Fitting an antibody Fv to ribosomal protein L33-B

This site asks a binder to cover hydrophobic side chains on a set of strands while also satisfying nearby lysine, arginine and glutamate charges. The target is the putative 60S ribosomal protein L33-B from Agaricomycotina. Nothing here is measured; all structures and effects on binding are computed.

Target sequence: MASRLYIKGRILGHKRGKRNSRPNQSLLQIEGVDNKEAAGHYLGKRVAYVYKAKREINGSRVRVIWGRISRSHGNSGAVKSKFRTNLPAKTFGASCRIMLFPSNI

Starting Fv: VH: EVQLVQSGAEVKKPGESLKISCKGSGYSSTFLFIGWVRQMPGKGLEWMGIIDIDFGETRYSPSFQGQVTISADKSITTAYLQWSSLKASDTAMYYCAREILFSTADAYDLWGQGTLVTVSS VL: DIVMTQTPLSSPVTLGQPASISCRSSQSLLDYFGDNYLSWLQQRPGQPPRLLIYEASNRFSGVPDRFSGSGAGTDFTLKISRVEAEDVGVYYCMQTRHDPPTFGGGTKVEIK

In silico complex, binder last:
């Protein structure tokens, strides 16, 4: 059975280190993932935050901020992720895509 | 302007191979997912599969798994649809389309002009 | 595979009058977060498909406001408030919630 190249996630919040300049981590909920064991299957997967910008670049207003799932968070299936550029606070509740490939596992 | 430009119409005989192309032009993003859709003469639309141009990962509809090969060359932003041995039942219009990737939609917002493939003896 | 059932198969309409197209899926198209993965496409004679509506009700950029989508879960409707000559063609619903993505059988809109 064919499957999607990605699974949907939702941005639950952002966390900044209080005492250093570490990049913010973003907390994600992954579609259908409700426990820590299931969340573990997504560690290291790429995450895309895709948005539509005001200006075109090379004929497109679609932009992507890439990140990776770094670790599980809690026991209810949430994960922490680290994006190449910190996501704006306004992205709370926004959707993201967790790329299922490469599946080097 | 962003476009998907497909290769030209093909007239083939059963048993011949064929590779048709879909090139993104005016597009500099490395984040591009291209789906292939078949439309048999006088019929509706059928989803065949999808490819991540950058990574080359593919997914196929079960109806087309093993029947066609989807591939890409990211250096020229091009996806391909390929048959090793055409059948008369492969006669159809073939569209490529870009999947919208922003977080609230999985729609296909940009379509190629189509490639007509005719397979007859 | 998810079956998408469109009605009517053909919709001859007097110019300026409304048209309504129904699409029913064999399973819910709601995702985990409550979004509907249903889009509407228009295919004019001799042309490739064109996106009209995504997420059941969101009009795509450049689509006239006489087109509207509604519905949720399994039952969806596309309405054209006042049909114009340029609206002639075949309309498809498409689901992308379940693998593989599937289309409805199409509804031909024509001027009588």
């Amino acid at each position: 059975m064919a499957s999607r190249l990605y699974i949907k996630g939702r941005i639950l919040g952002h966390k900044r280190g209080k005492r250093n300049s570490r990049p913010n981590q973003s907390l994600l909920q992954i579609e259908g993932v409700d426990n820590k064991e299931a969340a573990g299957h997504y560690l290291g997967k790429r995450v895309a935050y895709v948005y539509k910008a005001k200006r075109e670049i090379n004929g497109s207003r679609v932009r992507v901020i890439w990140g990776r799932i770094s670790r599980s968070h809690g026991n209810s299936g949430a994960v922490k992720s680290k994006f190449r550029t910190n996501l704006p606070a306004k992205t709370f509740g926004a959707s993201c895509r967790i790329m299922l490939f490469p599946s080097n596992i | 302007e962003v476009q998907l430009v497909q290769s030209g119409a093909e007239v083939k005989k059963p048993g011949e191979s064929l590779k048709i192309s879909c090139k993104g032009s005016g597009y500099s993003s490395t984040f591009l997912f291209i789906g292939w859709v078949r439309q048999m003469p006088g019929k509706g639309l059928e989803w065949m599969g999808i490819i991540d141009i950058d990574f080359g990962e593919t997914r196929y509809s079960p109806s087309f798994q093993g029947q066609v090969t989807i591939s890409a060359d990211k250096s020229i932003t091009t996806a391909y649809l390929q048959w090793s041995s055409l059948k008369a039942s492969d006669t159809a219009m073939y569209y490529c389309a870009r999947e919208i990737l922003f977080s609230t939609a999985d729609a296909y917002d940009l379509w190629g002009q189509g490639t007509l493939v005719t397979v007859s003896s | 595979d998810i079956v998408m059932t469109q009605t009517p198969l053909s919709s001859p309409v007097t110019l300026g009058q409304p048209a309504s197209i129904s699409c029913r899926s064999s399973q819910s198209l709601l995702d985990y977060f409550g979004d509907n993965y249903l889009s509407w496409l228009q295919q004019r004679p001799g042309q490739p498909p064109r996106l009209l509506i995504y997420e059941a009700s969101n009009r795509f950029s450049g689509v006239p406001d006489r087109f509207s989508g509604s519905g949720a879960g399994t039952d969806f409707t596309l309405k054209i408030s006042r049909v114009e000559a340029e609206d002639v063609g075949v309309y498809y619903c498409m689901q992308t919630r379940h693998d593989p993505p599937t289309f409805g059988g199409g509804t031909k809109v024509e001027i009588k």

Residues are numbered sequentially along each chain, not by an antibody scheme. Each step edits the parent sequence, meaning the best design so far.

Problem: How does light-chain Tyr32→Ser affect the starting binder?

Solution: It probably outperforms the parent sequence and is kept. In CDR-L1, tyrosine lies against target Gln29, Glu31 and Gly32. Serine instead hydrogen-bonds to Glu31 and the Gly32 backbone, suggesting that this loop rewards close polar pairing. Elsewhere, heavy-chain Asp106 gains a salt bridge to target Arg4.

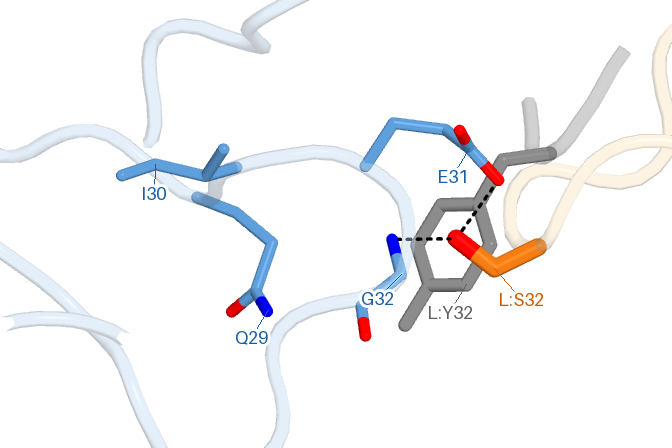
Light-chain Tyr32→Ser, with the old side chain gray, the new one orange and target Gln29 through Gly32 blue. In every panel, a dashed line is a polar contact in that particular model; the description keeps to bonds found in a majority of the models.

Problem: Is the light-chain Ser32→Asn variant a tighter or looser binder?

Solution: Much looser, by prediction, so serine stays. Asparagine still bonds to the target's Gly32 backbone but loses the hydrogen bonds to Glu31. Its longer amide may have the wrong geometry for this loop.

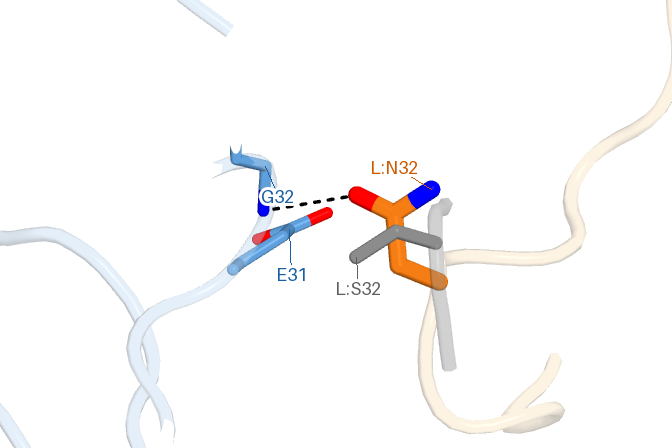
Light-chain Ser32→Asn beside target Glu31 and Gly32.

Problem: How does predicted affinity change with heavy-chain Phe33→Tyr?

Solution: It falls sharply, and the edit is dropped. This CDR-H1 ring keeps target Leu5 and Tyr6 but loses Met99. The added hydroxyl may be hard to accommodate in these largely nonpolar surroundings.

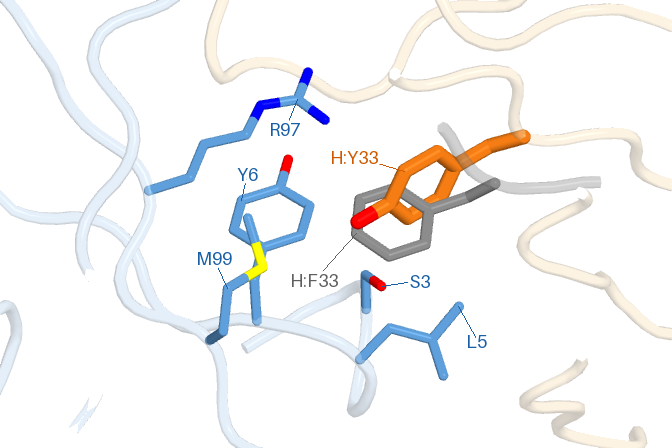
Heavy-chain Phe33→Tyr near target Leu5, Tyr6 and Met99.

Problem: How does heavy-chain Phe102→Trp/light-chain Phe33→Trp compare with the parent sequence?

Solution: It probably performs far worse and is discarded. In CDR-H3, Trp102 retains target Lys52 and Val62 but gives up Val50 and Tyr51. In CDR-L1, Trp33 adds target Ile30, while neighboring light-chain Ser32 loses a hydrogen bond to target Glu31. Either larger ring could be disturbing the fit.

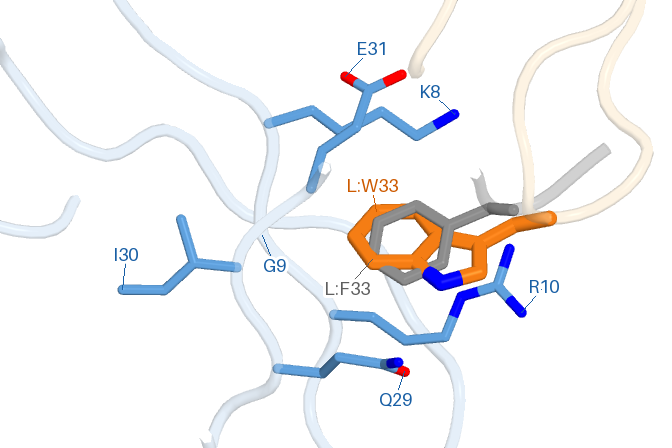
Light-chain Phe33→Trp with target Lys8 through Arg10 and Gln29 through Glu31.

Problem: Does heavy-chain Glu57→Trp tighten or loosen binding?

Solution: Neither; predicted affinity is about the same, and glutamate stays. Both CDR-H2 side chains touch target Phe101, and tryptophan also reaches Pro102. That extra coverage apparently adds little.

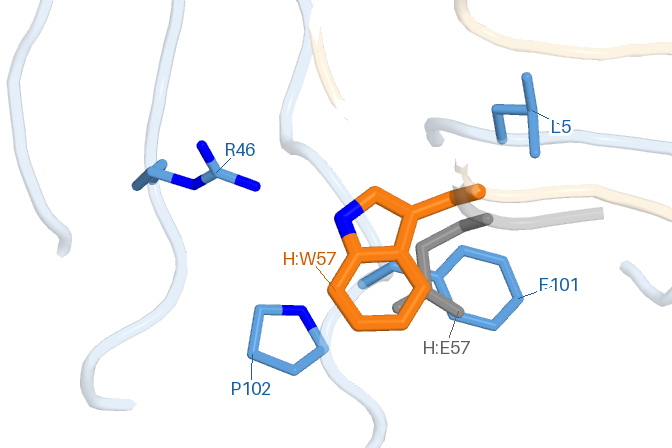
Heavy-chain Glu57→Trp near target Phe101 and Pro102.

Problem: What happens to predicted affinity with heavy-chain Phe102→Ala/light-chain Asp99→Thr?

Solution: It drops steeply, so neither edit is kept. Alanine only grazes target Val50, where phenylalanine covers Val50, Tyr51, Lys52 and Val62. In CDR-L3, threonine preserves the hydrogen bonds to target Ser3 but loses Ala2. The missing ring is a plausible cause, though this step cannot separate the edits.

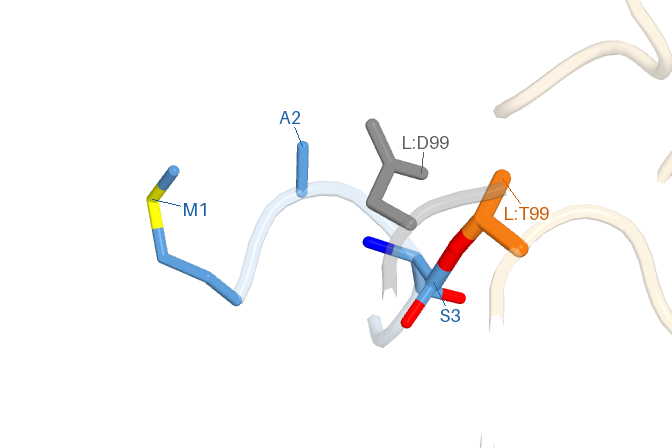
Light-chain Asp99→Thr beside target Met1, Ala2 and Ser3.

Problem: How does light-chain Asp99→Tyr affect the binder?

Solution: It probably outperforms the parent sequence and carries forward. Tyrosine gives up aspartate's hydrogen bonds to target Ser3 and lies along Ala2, Ser3 and Arg4. Broad contact with this terminal segment may be worth more than polar bonds that compete with water.

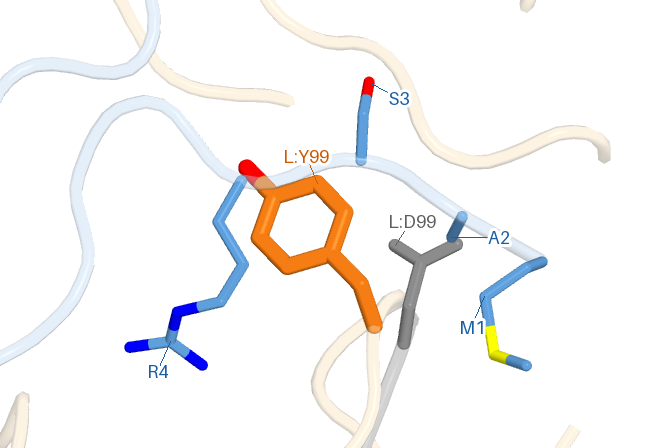
Light-chain Asp99→Tyr with target Met1 through Arg4.

Problem: Is the heavy-chain Asp52→Glu variant tighter or looser?

Solution: Neither, as modelled, so aspartate remains. This CDR-H2 aspartate rests against target Phe101, whereas glutamate only brushes Leu5 and Phe101. A longer acid seems to offer these hydrophobic residues nothing new.

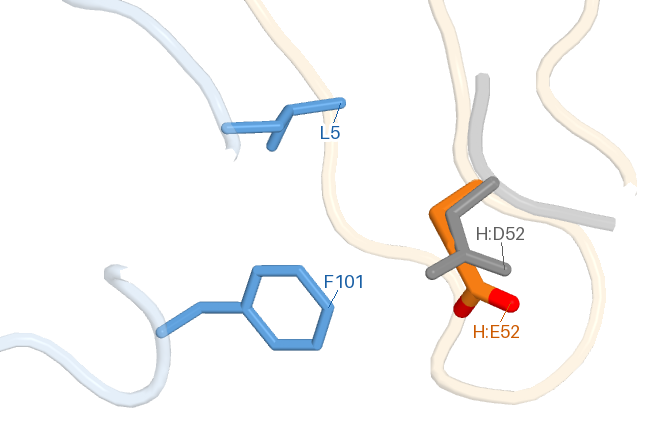
Heavy-chain Asp52→Glu near target Leu5 and Phe101.

Problem: How does predicted affinity respond to heavy-chain Phe33→Pro?

Solution: It holds steady, and the parent sequence stands. Proline gives up the ring's contacts with target Leu5, Tyr6 and Met99 and scarcely reaches Arg97. The contacts do not explain this tolerance, which suggests that losing Met99 is not enough to account for the tyrosine result.

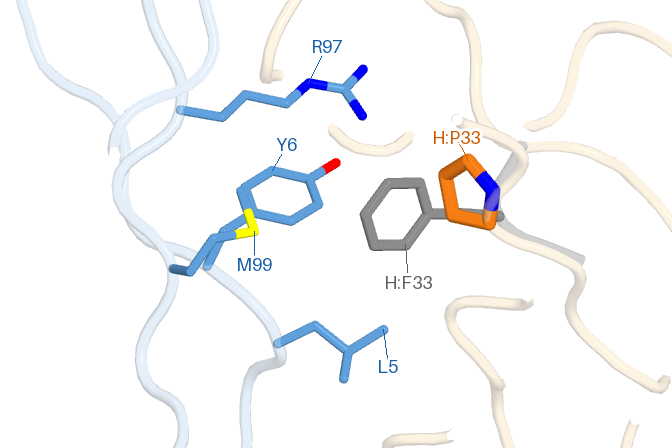
Heavy-chain Phe33→Pro with target Leu5, Tyr6, Arg97 and Met99.

Problem: How does light-chain Asp31→Lys/Phe33→His fare against the parent sequence?

Solution: It probably fares far worse and is dropped. No reliable bound arrangement emerges, so the new contacts are unknown. In the parent sequence, Asp31 forms a salt bridge with target Lys8, and Phe33 covers target Lys8, Gly9, Arg10, Gln29 and Glu31. Charge repulsion, poorer ring packing or both could be responsible.

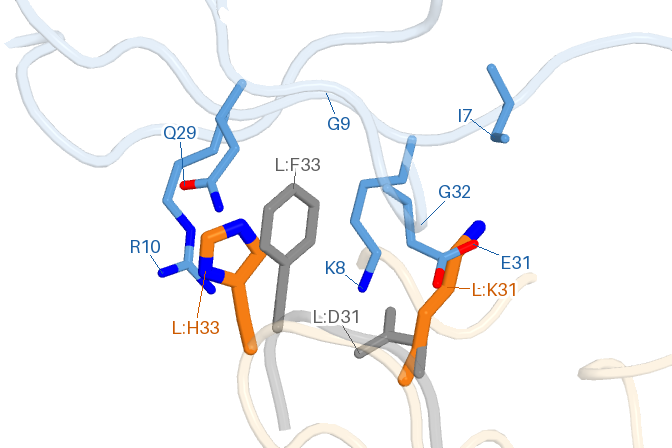
Light-chain Asp31→Lys/Phe33→His laid onto the parent sequence's pose, near target Lys8, Arg10 and Glu31.

Problem: Does light-chain Ser32→Tyr give a tighter or looser binder?

Solution: Looser, by prediction, so serine is retained. Tyrosine regains its packing against target Gln29, Glu31 and Gly32, but of serine's hydrogen bonds it keeps only the backbone one to Glu31. As in the first step, polar pairing appears more valuable here.

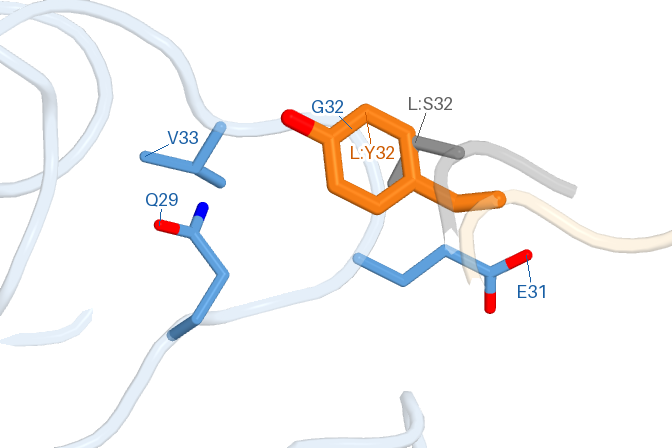
Light-chain Ser32→Tyr beside target Gln29, Glu31 and Gly32.

Problem: What change in predicted affinity follows heavy-chain Asp52→Phe/Thr58→Asn?

Solution: It rises, and both CDR-H2 edits carry forward. Phenylalanine keeps the contact with target Phe101 and adds Trp66, placing a ring instead of a charge among aromatic neighbors. Heavy-chain position 58 only skims target Leu5 before and after. Phe52 is thus the likelier contributor, although it is not tested alone.

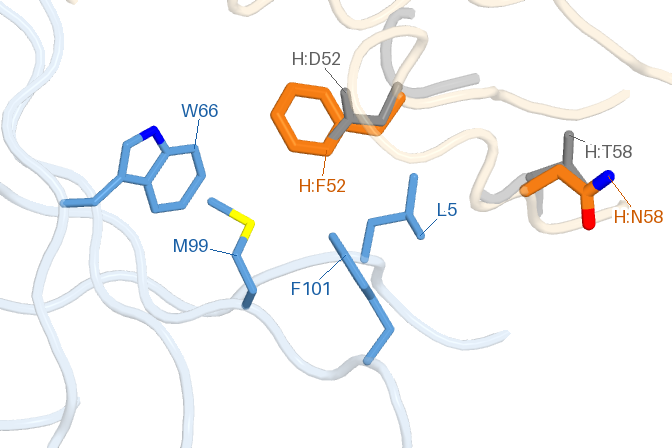
Heavy-chain Asp52→Phe/Thr58→Asn with target Leu5, Trp66, Met99 and Phe101.

Problem: How does heavy-chain Leu32→Asn/Ile100→Phe affect the binder?

Solution: It probably matches the parent sequence and is not adopted. Position 32 in CDR-H1 makes no lasting target contact either way. In CDR-H3, phenylalanine loses isoleucine's backbone hydrogen bond to target Arg97. New backbone bonds elsewhere, to target Arg4 and Lys8, may compensate.

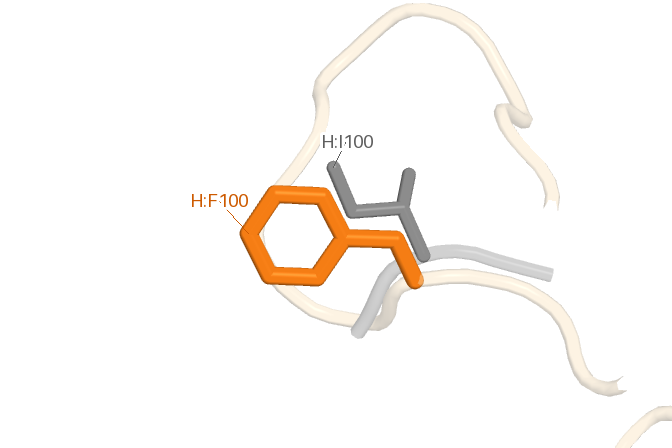
Heavy-chain Ile100→Phe, with no target residue close enough to draw.

Problem: Is the heavy-chain Phe52→Thr/Glu57→Ile variant tighter or looser?

Solution: It is expected to be looser and is set aside. Threonine touches target Leu5 in place of Trp66 and Phe101, while isoleucine keeps Phe101 and adds Leu5. Lost aromatic packing is a reasonable explanation, but isoleucine may contribute too.

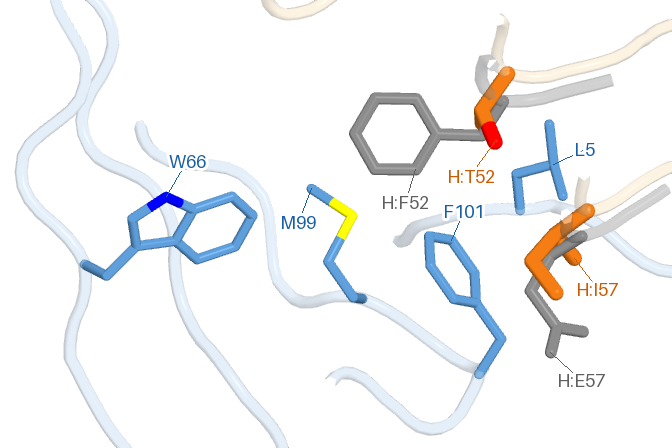
Heavy-chain Phe52→Thr/Glu57→Ile near target Leu5, Trp66 and Phe101.

Problem: How does predicted affinity change with heavy-chain Phe31→Ile/light-chain Pro100→Leu?

Solution: It stays about level, and neither edit is kept. In CDR-H1, isoleucine holds target Val50, Val64 and Trp66 but loses Ala48, Arg97 and Met99. In CDR-L3, leucine hardly reaches target Ala2, which proline rests against. Covering the valines and tryptophan may be sufficient.

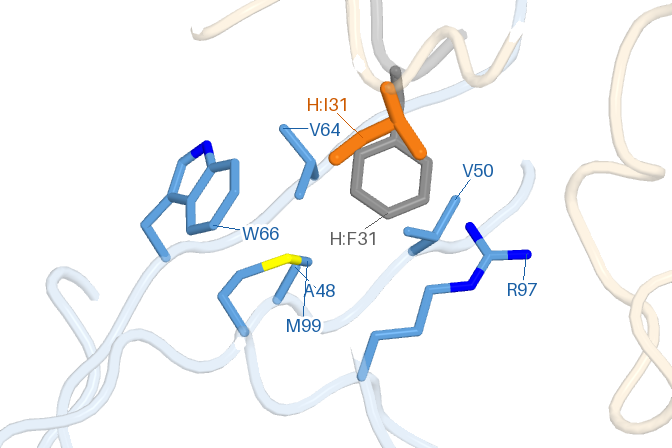
Heavy-chain Phe31→Ile with target Ala48, Val50, Val64, Trp66 and Met99.

Problem: How does heavy-chain Phe102→His/light-chain Tyr99→Phe compare with the parent sequence?

Solution: It probably performs about equally, so the parent sequence stays. Light-chain Phe99 loses target Ala2 but still covers Ser3 and Arg4, suggesting that the hydroxyl is dispensable. Histidine surrenders most of the packing against target Val50, Tyr51, Lys52 and Val62. The contacts do not explain why this costs so little, which cautions against blaming heavy-chain position 102 alone for the earlier losses.

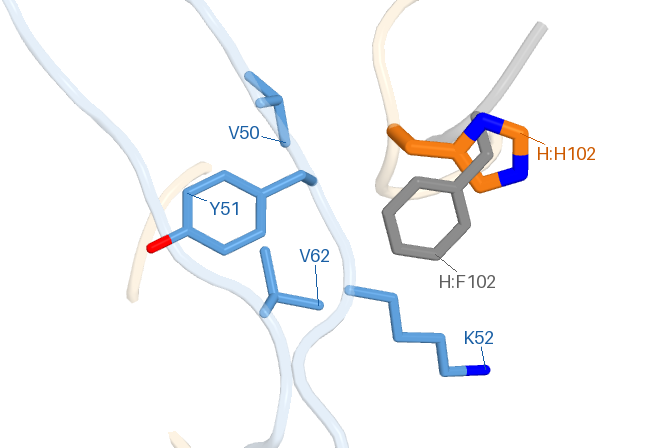
Heavy-chain Phe102→His near target Val50, Tyr51, Lys52 and Val62.

The best design carries light-chain Tyr32→Ser/Asp99→Tyr and heavy-chain Asp52→Phe/Thr58→Asn. It is predicted to bind far better than the starting Fv, with a confidently modelled interface.

Final Fv: VH: EVQLVQSGAEVKKPGESLKISCKGSGYSSTFLFIGWVRQMPGKGLEWMGIIFIDFGENRYSPSFQGQVTISADKSITTAYLQWSSLKASDTAMYYCAREILFSTADAYDLWGQGTLVTVSS VL: DIVMTQTPLSSPVTLGQPASISCRSSQSLLDSFGDNYLSWLQQRPGQPPRLLIYEASNRFSGVPDRFSGSGAGTDFTLKISRVEAEDVGVYYCMQTRHYPPTFGGGTKVEIK

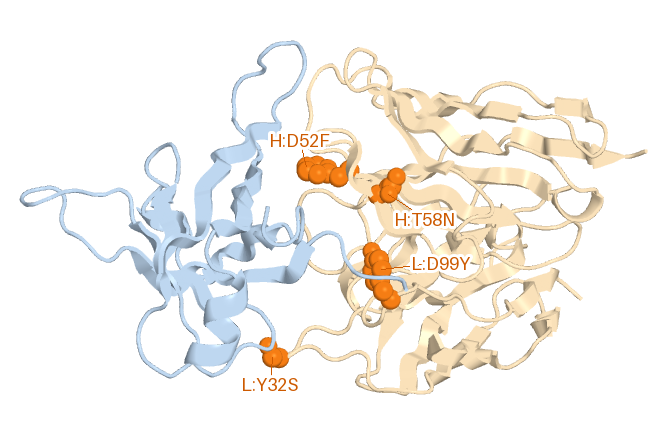
The final complex, with the target pale blue, the binder pale orange and side chains that differ from the start as orange spheres.

On the heavy chain, the predictions favor hydrophobic cover for the target's nonpolar face: phenylalanine at 52 against target Trp66 and Phe101, and phenylalanine or apparently isoleucine at 31 against target Val50, Val64 and Trp66. Heavy-chain Phe33 and Phe102 extend this cover, though neither ring appears indispensable. CDR-H3 adds backbone hydrogen bonds to target Arg97 and a salt bridge to target Arg4.

On the light chain, they favor serine at 32 for hydrogen bonding to target Glu31 and Gly32, and an aromatic ring at 99 along the target's amino terminus. Light-chain Asp31 and Asp35 pair with target Lys8, with light-chain Phe33 packed alongside.

The predictions argue against asparagine or tyrosine at light-chain 32 and tyrosine at heavy-chain 33. On the weaker evidence of paired edits, they also disfavor light-chain Lys31, Trp33, His33 and Thr99, and heavy-chain Thr52, Ile57, Ala102 and Trp102.